A phenylalanine, lying on a helix right beside an arginine, is the landmark of this binding site. It belongs to an XRE family transcriptional regulator from Staphylococcus, which here is the target of an antibody Fv.

Target sequence: MLIQERGLKMTELNNIINSLQSLFESESGYKISKNSGVPYQTVQDLRNGKTKLEDARFRTIIKLYSYYVSLKEH

Starting VH and VL sequences: VH: QVQLLESGAVLARPGTSVKISCKASGFTVPLLIIHWVKQRPGQGLEWIGGNNLNTGETMYDPKFQGRVTITADTSTSTVFMELSSLRSEDTAVYYCARELVFALDYWGQGTLVTVSS VL: DIQMTQSPSSLSASVGDRVTITCKASQDISYFLSWYQQKPEKAPKSLIYYADLLQDGVPSRFSGSGSGTDYTLTISSLQPEDFATYYCLQFYSTPRTFGGGTKVEIK

Computed backbone of the complex, before any changes:
């Protein structure tokens, strides 16, 4: 996996995935899409389980995690 | 409010050591990785190394291996950089910076280290 | 180590100009590149991460592009506050390496 080749550890990856699951629980799909720049249907497919987080494009994970961090640090 | 607060400026003699600190506060993310960056007067940015406060892992540029020691105190969210056998070319501003999503998104104010011959 | 060759080393431009700065990596870095702005006596400021993603609060006149070994920072209409030195940084492998910098000066 490209993430693991770039120095991310399995523990760090699991923390990111858990954070994104928490994001989906706390914010509407509309707010997530608007503020992360991820298309709404992509957000909803991840939220409802049609697409697994581990199968998402790396760029999508980066955008979602950046939004999550923005929420927690503001 | 996110903050990286570095320790104060240092005046040191050649051949001695300096230890500077970077205290992180307001960071709530599970991935806290702090890097150190050197900038000599009028020069560019140079990466020294970093510490992952979650795993304790430390990494160094080979150019600084053997003279730099990066440590952390996770209970205070503070990272330290110690540079030994100081030389005149070590006169520089030393920045700490937080890594987020493969970028240094937040920087300390910088610590000036002056090595007088 | 991955070498980052940043060009030009300096440029002069007028307010309103389109400015383009490039970084070339000695090997494929797969979008693991970020851009920074630094003004005199100040810490660098993060502008762009993952090659083309804009940091919060950065004006939309800044954009990033590129892939593989070739990456570009563009300022679509240069403003007075944009006169600064710009750096790229690769995050593909250790050691992390900066480009040599590009000083953008008023013409």
């Amino acid at each position: 996996m490209l993430i693991q080749e770039r120095g991310l550890k399995m523990t760090e990856l699991n923390n990111i995935i858990n954070s994104l699951q928490s994001l989906f629980e706390s914010e509407s799909g509309y707010k997530i899409s608007k503020n992360s720049g991820v298309p709404y249907q992509t957000v909803q497919d991840l939220r409802n389980g049609k697409t697994k987080l581990e199968d998402a494009r790396f760029r999508t994970i980066i955008k979602l995690y950046s939004y999550y961090v923005s929420l927690k640090e503001h | 409010q996110v903050q990286l607060l570095e320790s104060g400026a240092v005046l040191a003699r050649p051949g001695t050591s300096v230890k500077i600190s970077c205290k992180a506060s307001g960071f709530t993310v599970p991935l806290l990785i702090i890097h150190w960056v050197k900038q000599r007067p009028g020069q560019g940015l140079e990466w020294i190394g970093g510490n992952n406060l979650n795993t304790g892992e430390t990494m160094y540029d080979p150019k600084f291996q053997g003279r730099v020691t990066i440590t952390a105190d996770t209970s205070t969210s503070t990272v330290f950089m110690e540079l030994s056998s100081l030389r005149s070319e070590d006169t520089a501003v030393y920045y700490c910076a937080r890594e987020l999503v493969f970028a240094l998104d937040y920087w300390g104010q910088g610590t000036l280290v002056t090595v007088s011959s | 180590d991955i070498q980052m060759t940043q060009s030009p080393s300096s440029l002069s431009a007028s307010v309103g100009d389109r400015v383009t700065i490039t970084c070339k990596a000695s090997q494929d870095i797969s979008y693991f590149l970020s851009w920074y702005q630094q003004k005199p006596e100040k810490a660098p400021k993060s502008l762009i991460y993952y090659a083309d993603l804009l940091q919060d609060g950065v004006p939309s006149r800044f954009s990033g592009s590129g892939s593989g070994t070739d990456y570009t920072l563009t300022i679509s209409s240069l403003q007075p506050e944009d006169f600064a030195t710009y750096y790229c940084l690769q995050f593909y492998s250790t050691p992390r390496t900066f480009g040599g910098g590009t000083k953008v000066e008023i013409k």

Positions run sequentially along each chain, without a standard antibody numbering scheme. Antibody residues carry the label VH or VL, and unlabelled residues belong to the target. Every effect below comes from comparing computed structures, so neither the structures nor the outcomes are measurements.

The landmark, F58, shares a helical surface with I62, Y65 and V69, interspersed with the charged R59, K63, K72 and E73. Nearby, a loop presents R6, L8 and K9. Each variant is compared with the working design, the best one so far.

## Variant 1: VH 28 and 31

Two replacements in CDR-H1, T to W at position 28 and L to N at position 31, give a predicted gain. VH T28 only grazes K72 and E73, whereas the tryptophan lies against Y65, Y68, V69, K72 and E73 and makes a backbone hydrogen bond with E73. VH N31 gives up the leucine's contacts with E12 and I16, and the hydrogen bond from VH N52 to E12 disappears.

A broad indole ring suits a patch of tyrosines, valine and long side-chain stems, so the tryptophan is the likelier source of the gain, though it is not tested alone. Both replacements enter the working design.

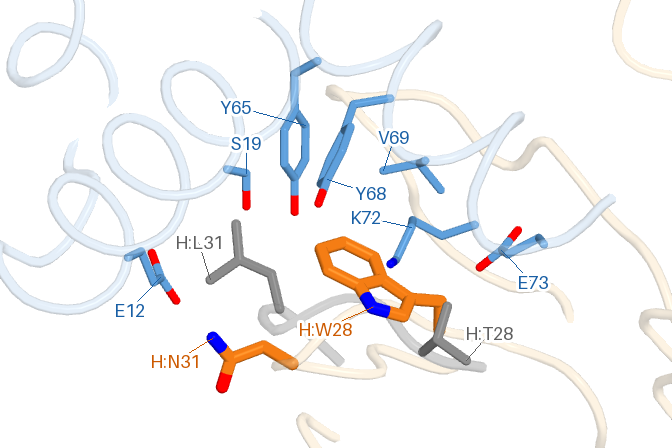
VH T28W and L31N near target E12, Y65, Y68, V69, K72 and E73, with old side chains gray, new ones orange and target residues blue. The close-ups each come from a single predicted structure, whose polar contacts are dashed; only those that persist from model to model count as bonds in the text.

## Variant 2: VL 30

Changing S to D at position 30, in CDR-L1, is predicted to stabilize the complex. The serine has no lasting contact with the target, while the aspartate brushes L2 and R6. The hydrogen bond from VH N52 to E12 also returns. Such light contact explains little, but a negative charge near R6 is plausibly favorable. VL D30 is carried forward.

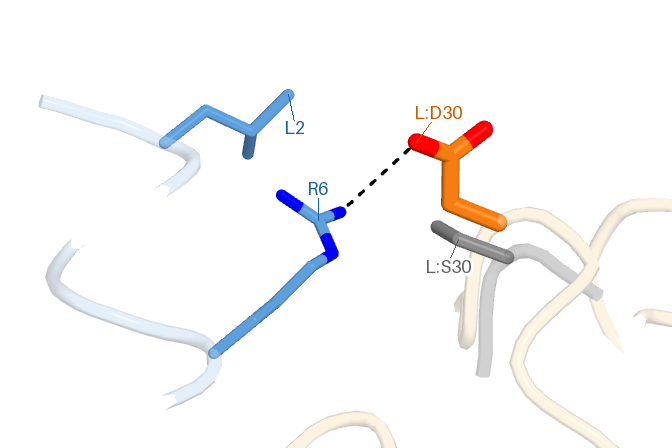
VL S30D with target L2 and R6.

## Variant 3: VL 92

With Y to F at position 92, in CDR-L3, the prediction is essentially unchanged. VL Y92 rests against R6, and without its hydroxyl the ring no longer holds that contact. This particular contact therefore seems to contribute little. The working design keeps the tyrosine.

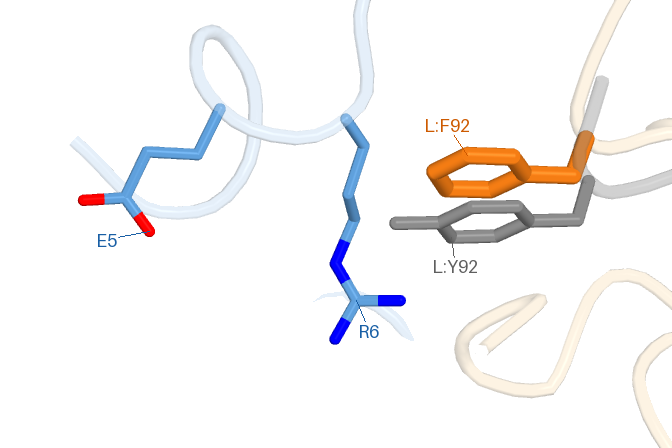
VL Y92F with target E5 and R6.

## Variant 4: VH 58 and VL 32

This variant pairs T to I at VH position 58, in CDR-H2, with F to Y at VL position 32, in CDR-L1, and brings no clear predicted change. Neither side chain at VH 58 engages the target consistently. VL F32 touches both R6 and F58, while the tyrosine here retains only F58. Either ring can evidently sit against the target's phenylalanine. Neither replacement is kept.

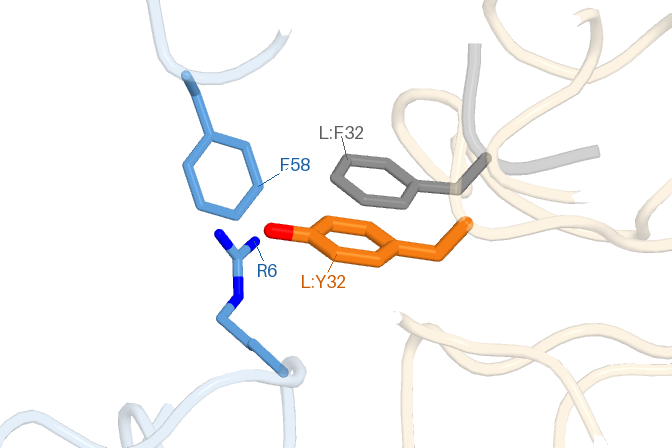
VL F32Y with target R6 and F58.

## Variant 5: VH 31 and VL 53

A predicted loss follows from N to M at VH position 31 together with L to T at VL position 53, in CDR-L2. The methionine reaches E12 and Y65, which the asparagine does not. The threonine still meets K63, as the leucine does, but VH F102 loses touch with I62.

Threonine offers less nonpolar surface to a lysine's stem, and methionine may disturb its neighbors, so either could be responsible. New contacts do not guarantee a better design, and both replacements are dropped.

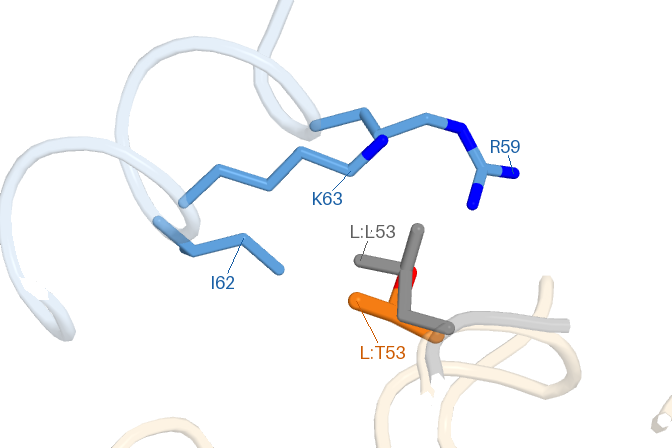
VL L53T with target R59, I62 and K63.

## Variant 6: VH 27 and 98

Combining F to T at position 27, in CDR-H1, with R to E at position 98, in CDR-H3, leaves the predicted stability about level. The glutamate cannot keep the salt bridge that VH R98 makes with E73, and the antibody shifts on the target. VH T27 settles against K72 and E73, where the phenylalanine only skims E73. VH V29 gains K72, and VH N31 touches E12 and hydrogen-bonds to its backbone. Meanwhile VH W28 leaves Y65 and Y68, and VH V2 leaves E73.

These changes may offset one another, and the salt bridge appears dispensable in this pose. The working design stays as it is.

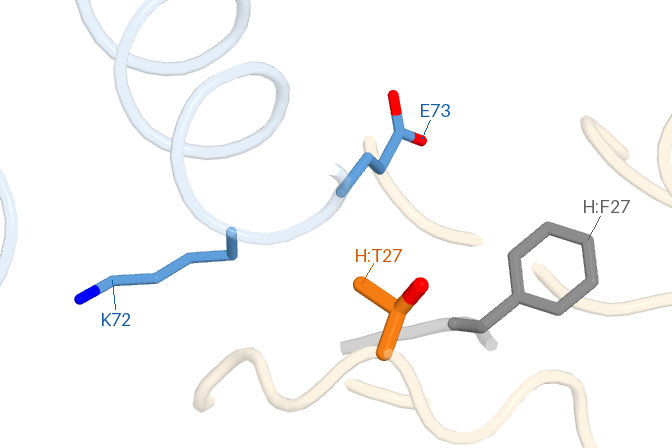
VH F27T with target K72 and E73.

## Variant 7: VH 31 and 100

Introducing N to W at position 31 and L to Y at position 100, in CDR-H3, is predicted to destabilize the complex greatly. VH W31 makes new contacts with E12 and N15, and VH Y100 meets Y65 and V69 just as the leucine does. However, VH W28 no longer lies against Y65 or E73. One reading is that the added bulk crowds this region and displaces VH W28, though the blame cannot be divided. The variant is set aside.

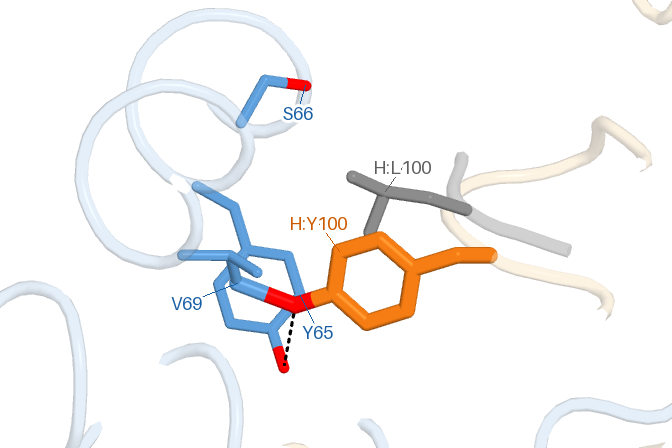
VH L100Y with target Y65, S66 and V69.

## Variant 8: VH 100 and VL 50

Here L to V at VH position 100 accompanies Y to Q at VL position 50, in CDR-L2, and the result is a predicted loss. The shorter valine hardly reaches Y65 and V69. The glutamine makes a backbone hydrogen bond with R59 but gives up the tyrosine's packing across F58, R59 and I62. VH V101 picks up Y65 and VL D56 hydrogen-bonds to S70, which apparently does not repay the lost nonpolar contact. Neither replacement is adopted.

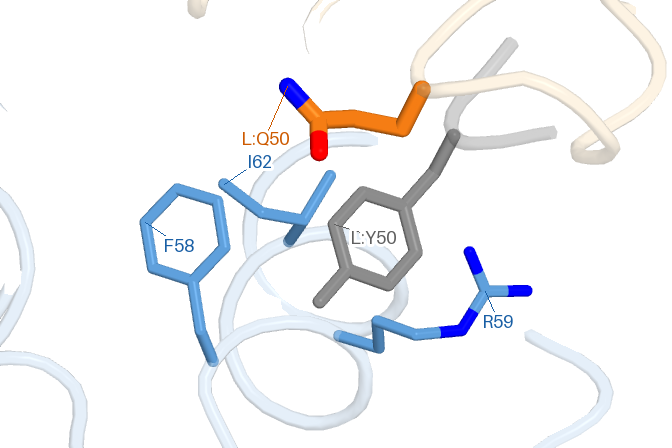
VL Y50Q with target F58, R59 and I62.

## Variant 9: VH 100 and VL 49

The pair L to W at VH position 100 and Y to V at VL position 49, a framework residue, produces a large predicted loss. The antibody can no longer be placed reliably on the target, so there are no new contacts to interpret. In the working design, VH L100 covers Y65 and V69, and VL Y49 leans on I62. Tryptophan may be too large for the first role and valine too short for the second. Both original residues stay.

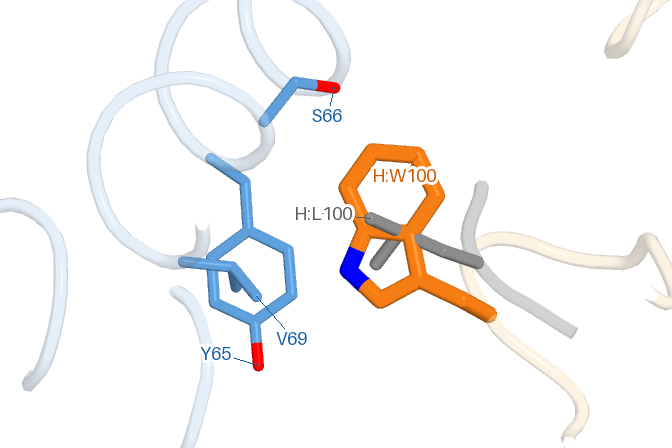
VH L100W with target Y65, S66 and V69.

## Variant 10: VH 102 and VL 50

Replacing F with K at VH position 102, in CDR-H3, and Y with N at VL position 50 is predicted to destabilize the complex severely. VH F102 covers L8, F58 and I62, whereas the lysine only grazes L8 and E12. VL N50 keeps I62 but lets go of F58 and R59. VL D30 gains a backbone hydrogen bond with R6 and VL L53 reaches I62, while the links from VH N52 to E12 and from VL Y92 to R6 are lost.

Removing both rings from around F58, and putting a charge near that nonpolar patch, probably explains the damage. The working design retains both aromatics.

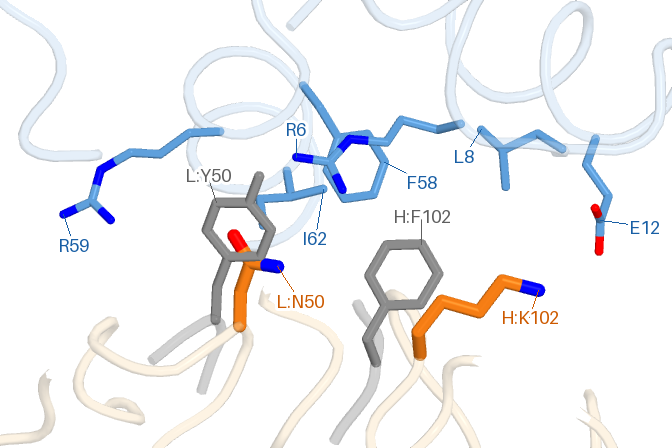
VL Y50N and VH F102K with target R6, L8, E12, F58, R59 and I62.

## Variant 11: VH 55 and VL 32

T to S at VH position 55, in CDR-H2, plus F to Y at VL position 32 is neutral in the prediction. VH 55 makes no regular contact either way, and VL Y32 touches R6 and F58 as the phenylalanine does. VH W28 loses Y65 and VH N52 loses its hydrogen bond to E12, with no evident net cost. The pair is not carried forward.

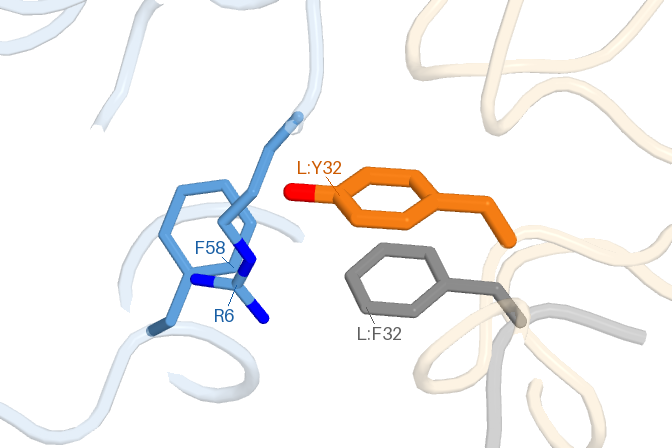
VL F32Y with target R6 and F58.

## Variant 12: VH 101 and VL 32

V to L at VH position 101, in CDR-H3, joined by F to Y at VL position 32, yields a predicted gain. The valine touches only I62, while the longer leucine spans I62, Y65 and S66. VL Y32 keeps R6 and F58 and now hydrogen-bonds to the backbone of R6. In exchange, VH L100 cedes Y65, VH F102 cedes I62, and VH N52 loses its bond to E12.

Since the same tyrosine brings no gain in variants 4 and 11, the leucine's fit along the helix is the likelier cause, although the two may cooperate. Both join the working design, in which VL D30 forms a salt bridge with R6.

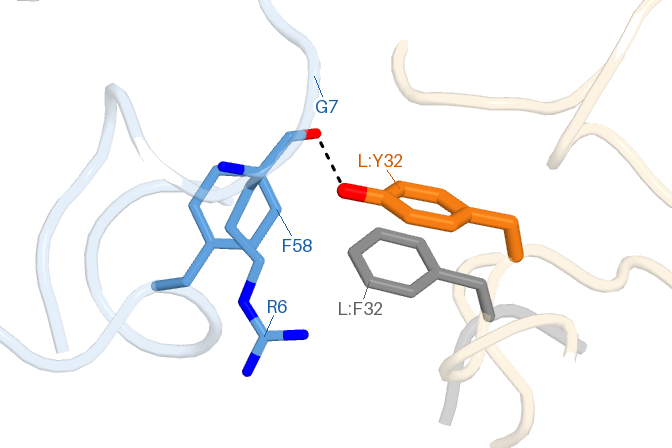
VL F32Y with target R6, G7 and F58.

## Variant 13: VH 98 and 101

A large predicted loss comes with R to S at position 98 and L to A at position 101. No dependable arrangement of the complex emerges. Serine cannot form the salt bridge with E73, and alanine is presumably too small to span I62, Y65 and S66. Variant 6 tolerates losing that bridge, which casts suspicion on the alanine, but the setting there is different. Neither replacement is retained.

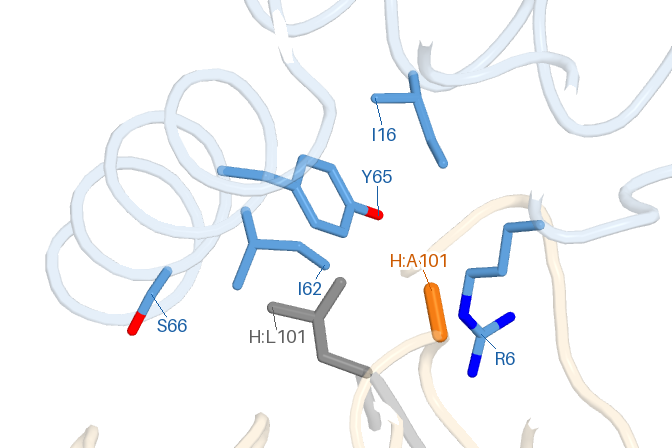
VH L101A with target R6, I16, I62, Y65 and S66.

## Variant 14: VH 101 and 102

Together, L to R at position 101 and F to L at position 102 are predicted to destabilize the complex sharply. The arginine keeps I62 and S66 and hydrogen-bonds to S66, but loses Y65. VH L102 keeps F58 and trades L8 for G7. VL L53 gains R59 and VL Y92 touches R6, yet R6 loses both its salt bridge with VL D30 and its backbone hydrogen bond with VL Y32.

A charge against a largely nonpolar helix face is probably costly, and the smaller leucine may alter how the R6 loop sits. The variant is discarded.

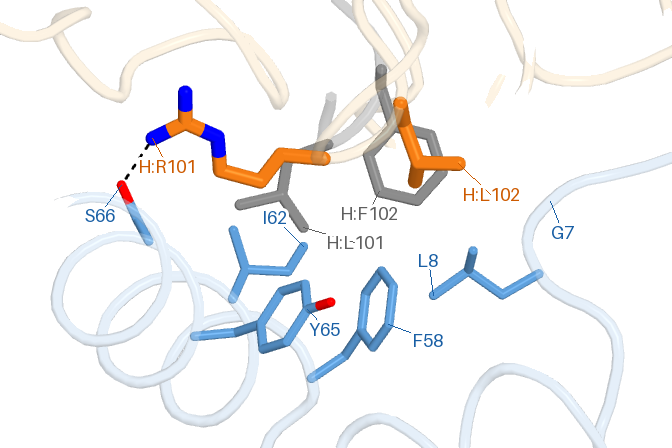
VH L101R and F102L with target G7, L8, F58, I62, Y65 and S66.

## Variant 15: VH 101

On its own, L to F at position 101 gives a predicted loss. The ring retains I62 and Y65 and reaches I16 in place of S66. Elsewhere, VH F102 comes away from L8, and VL Y32 no longer rests against R6 or F58. The larger, stiffer side chain seems to fit at its neighbors' expense, so shape matters as well as hydrophobicity. VH L101 stays.

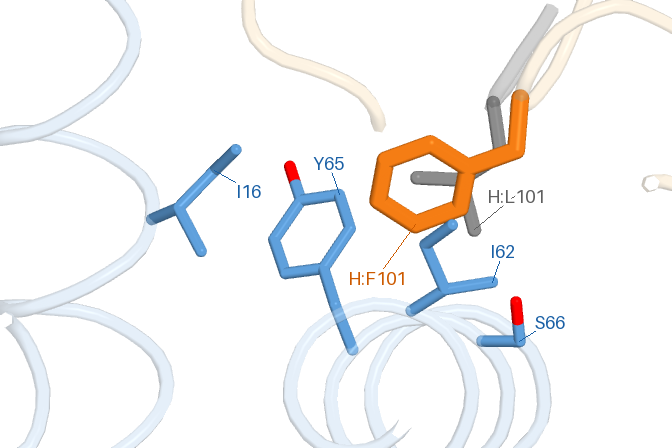
VH L101F with target I16, I62, Y65 and S66.

## Variant 16: VH 100

The single replacement L to D at position 100 causes a large predicted loss. The leucine sits against V69, whereas the aspartate makes only glancing contact with Y65 and V69. VL Y32 also loses its hydrogen bond to the R6 backbone. A carboxylate here would probably shed water without finding a compensating charge. The working design keeps the leucine.

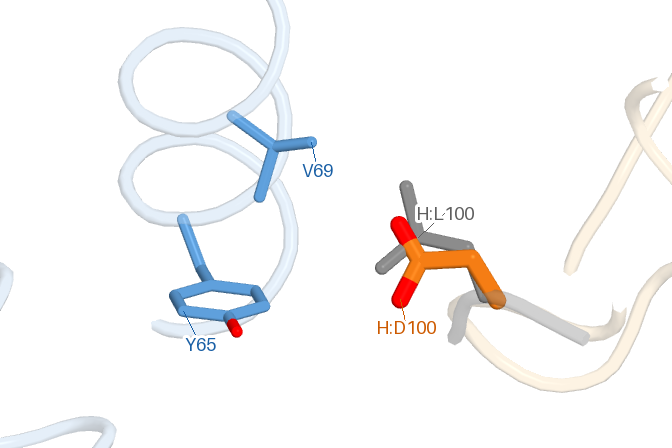
VH L100D with target Y65 and V69.

## What the target wants

The best design overall is variant 12, carrying VH W28, N31 and L101 and VL D30 and Y32. It shows a large predicted gain over the start, and its interface is modelled with confidence.

Final VH and VL sequences: VH: QVQLLESGAVLARPGTSVKISCKASGFWVPNLIIHWVKQRPGQGLEWIGGNNLNTGETMYDPKFQGRVTITADTSTSTVFMELSSLRSEDTAVYYCARELLFALDYWGQGTLVTVSS VL: DIQMTQSPSSLSASVGDRVTITCKASQDIDYYLSWYQQKPEKAPKSLIYYADLLQDGVPSRFSGSGSGTDYTLTISSLQPEDFATYYCLQFYSTPRTFGGGTKVEIK

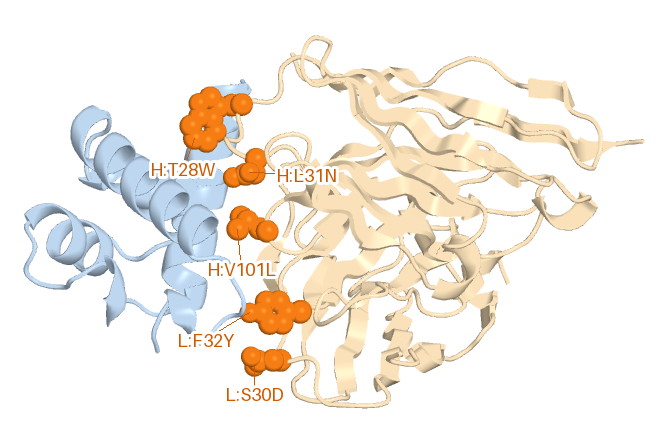
The whole final complex, with the target pale blue, the antibody pale orange and side chains that differ from the start as orange spheres.

The predictions favor nonpolar side chains of well-matched size along the helical surface from F58 to V69. Aromatic rings at VH 102, VL 32, VL 49 and VL 50 surround F58 and I62. Leucine is the preferred residue among those tried at VH 101, against I62, Y65 and S66, and at VH 100, against V69. A tryptophan at VH 28 extends this cover to Y68, K72 and E73. Several of these preferences rest on paired replacements and are less certain than those at VH 100 and 101.

Around the edge, the predictions favor an aspartate at VL 30 facing R6. The final model also pairs VL D52 with R59 and VH E57 with K9, both untested, and VH R98 with E73, a bridge that can be lost without net cost in a shifted pose.

The predictions argue against charges at VH 100 to 102, against shrinking the aromatics at VL 49 and 50, and against bulky rings at VH 100 or 101. Variants with large side chains at VH 31 also fare poorly. Above all, they disfavor adding a contact at the cost of the packing around it.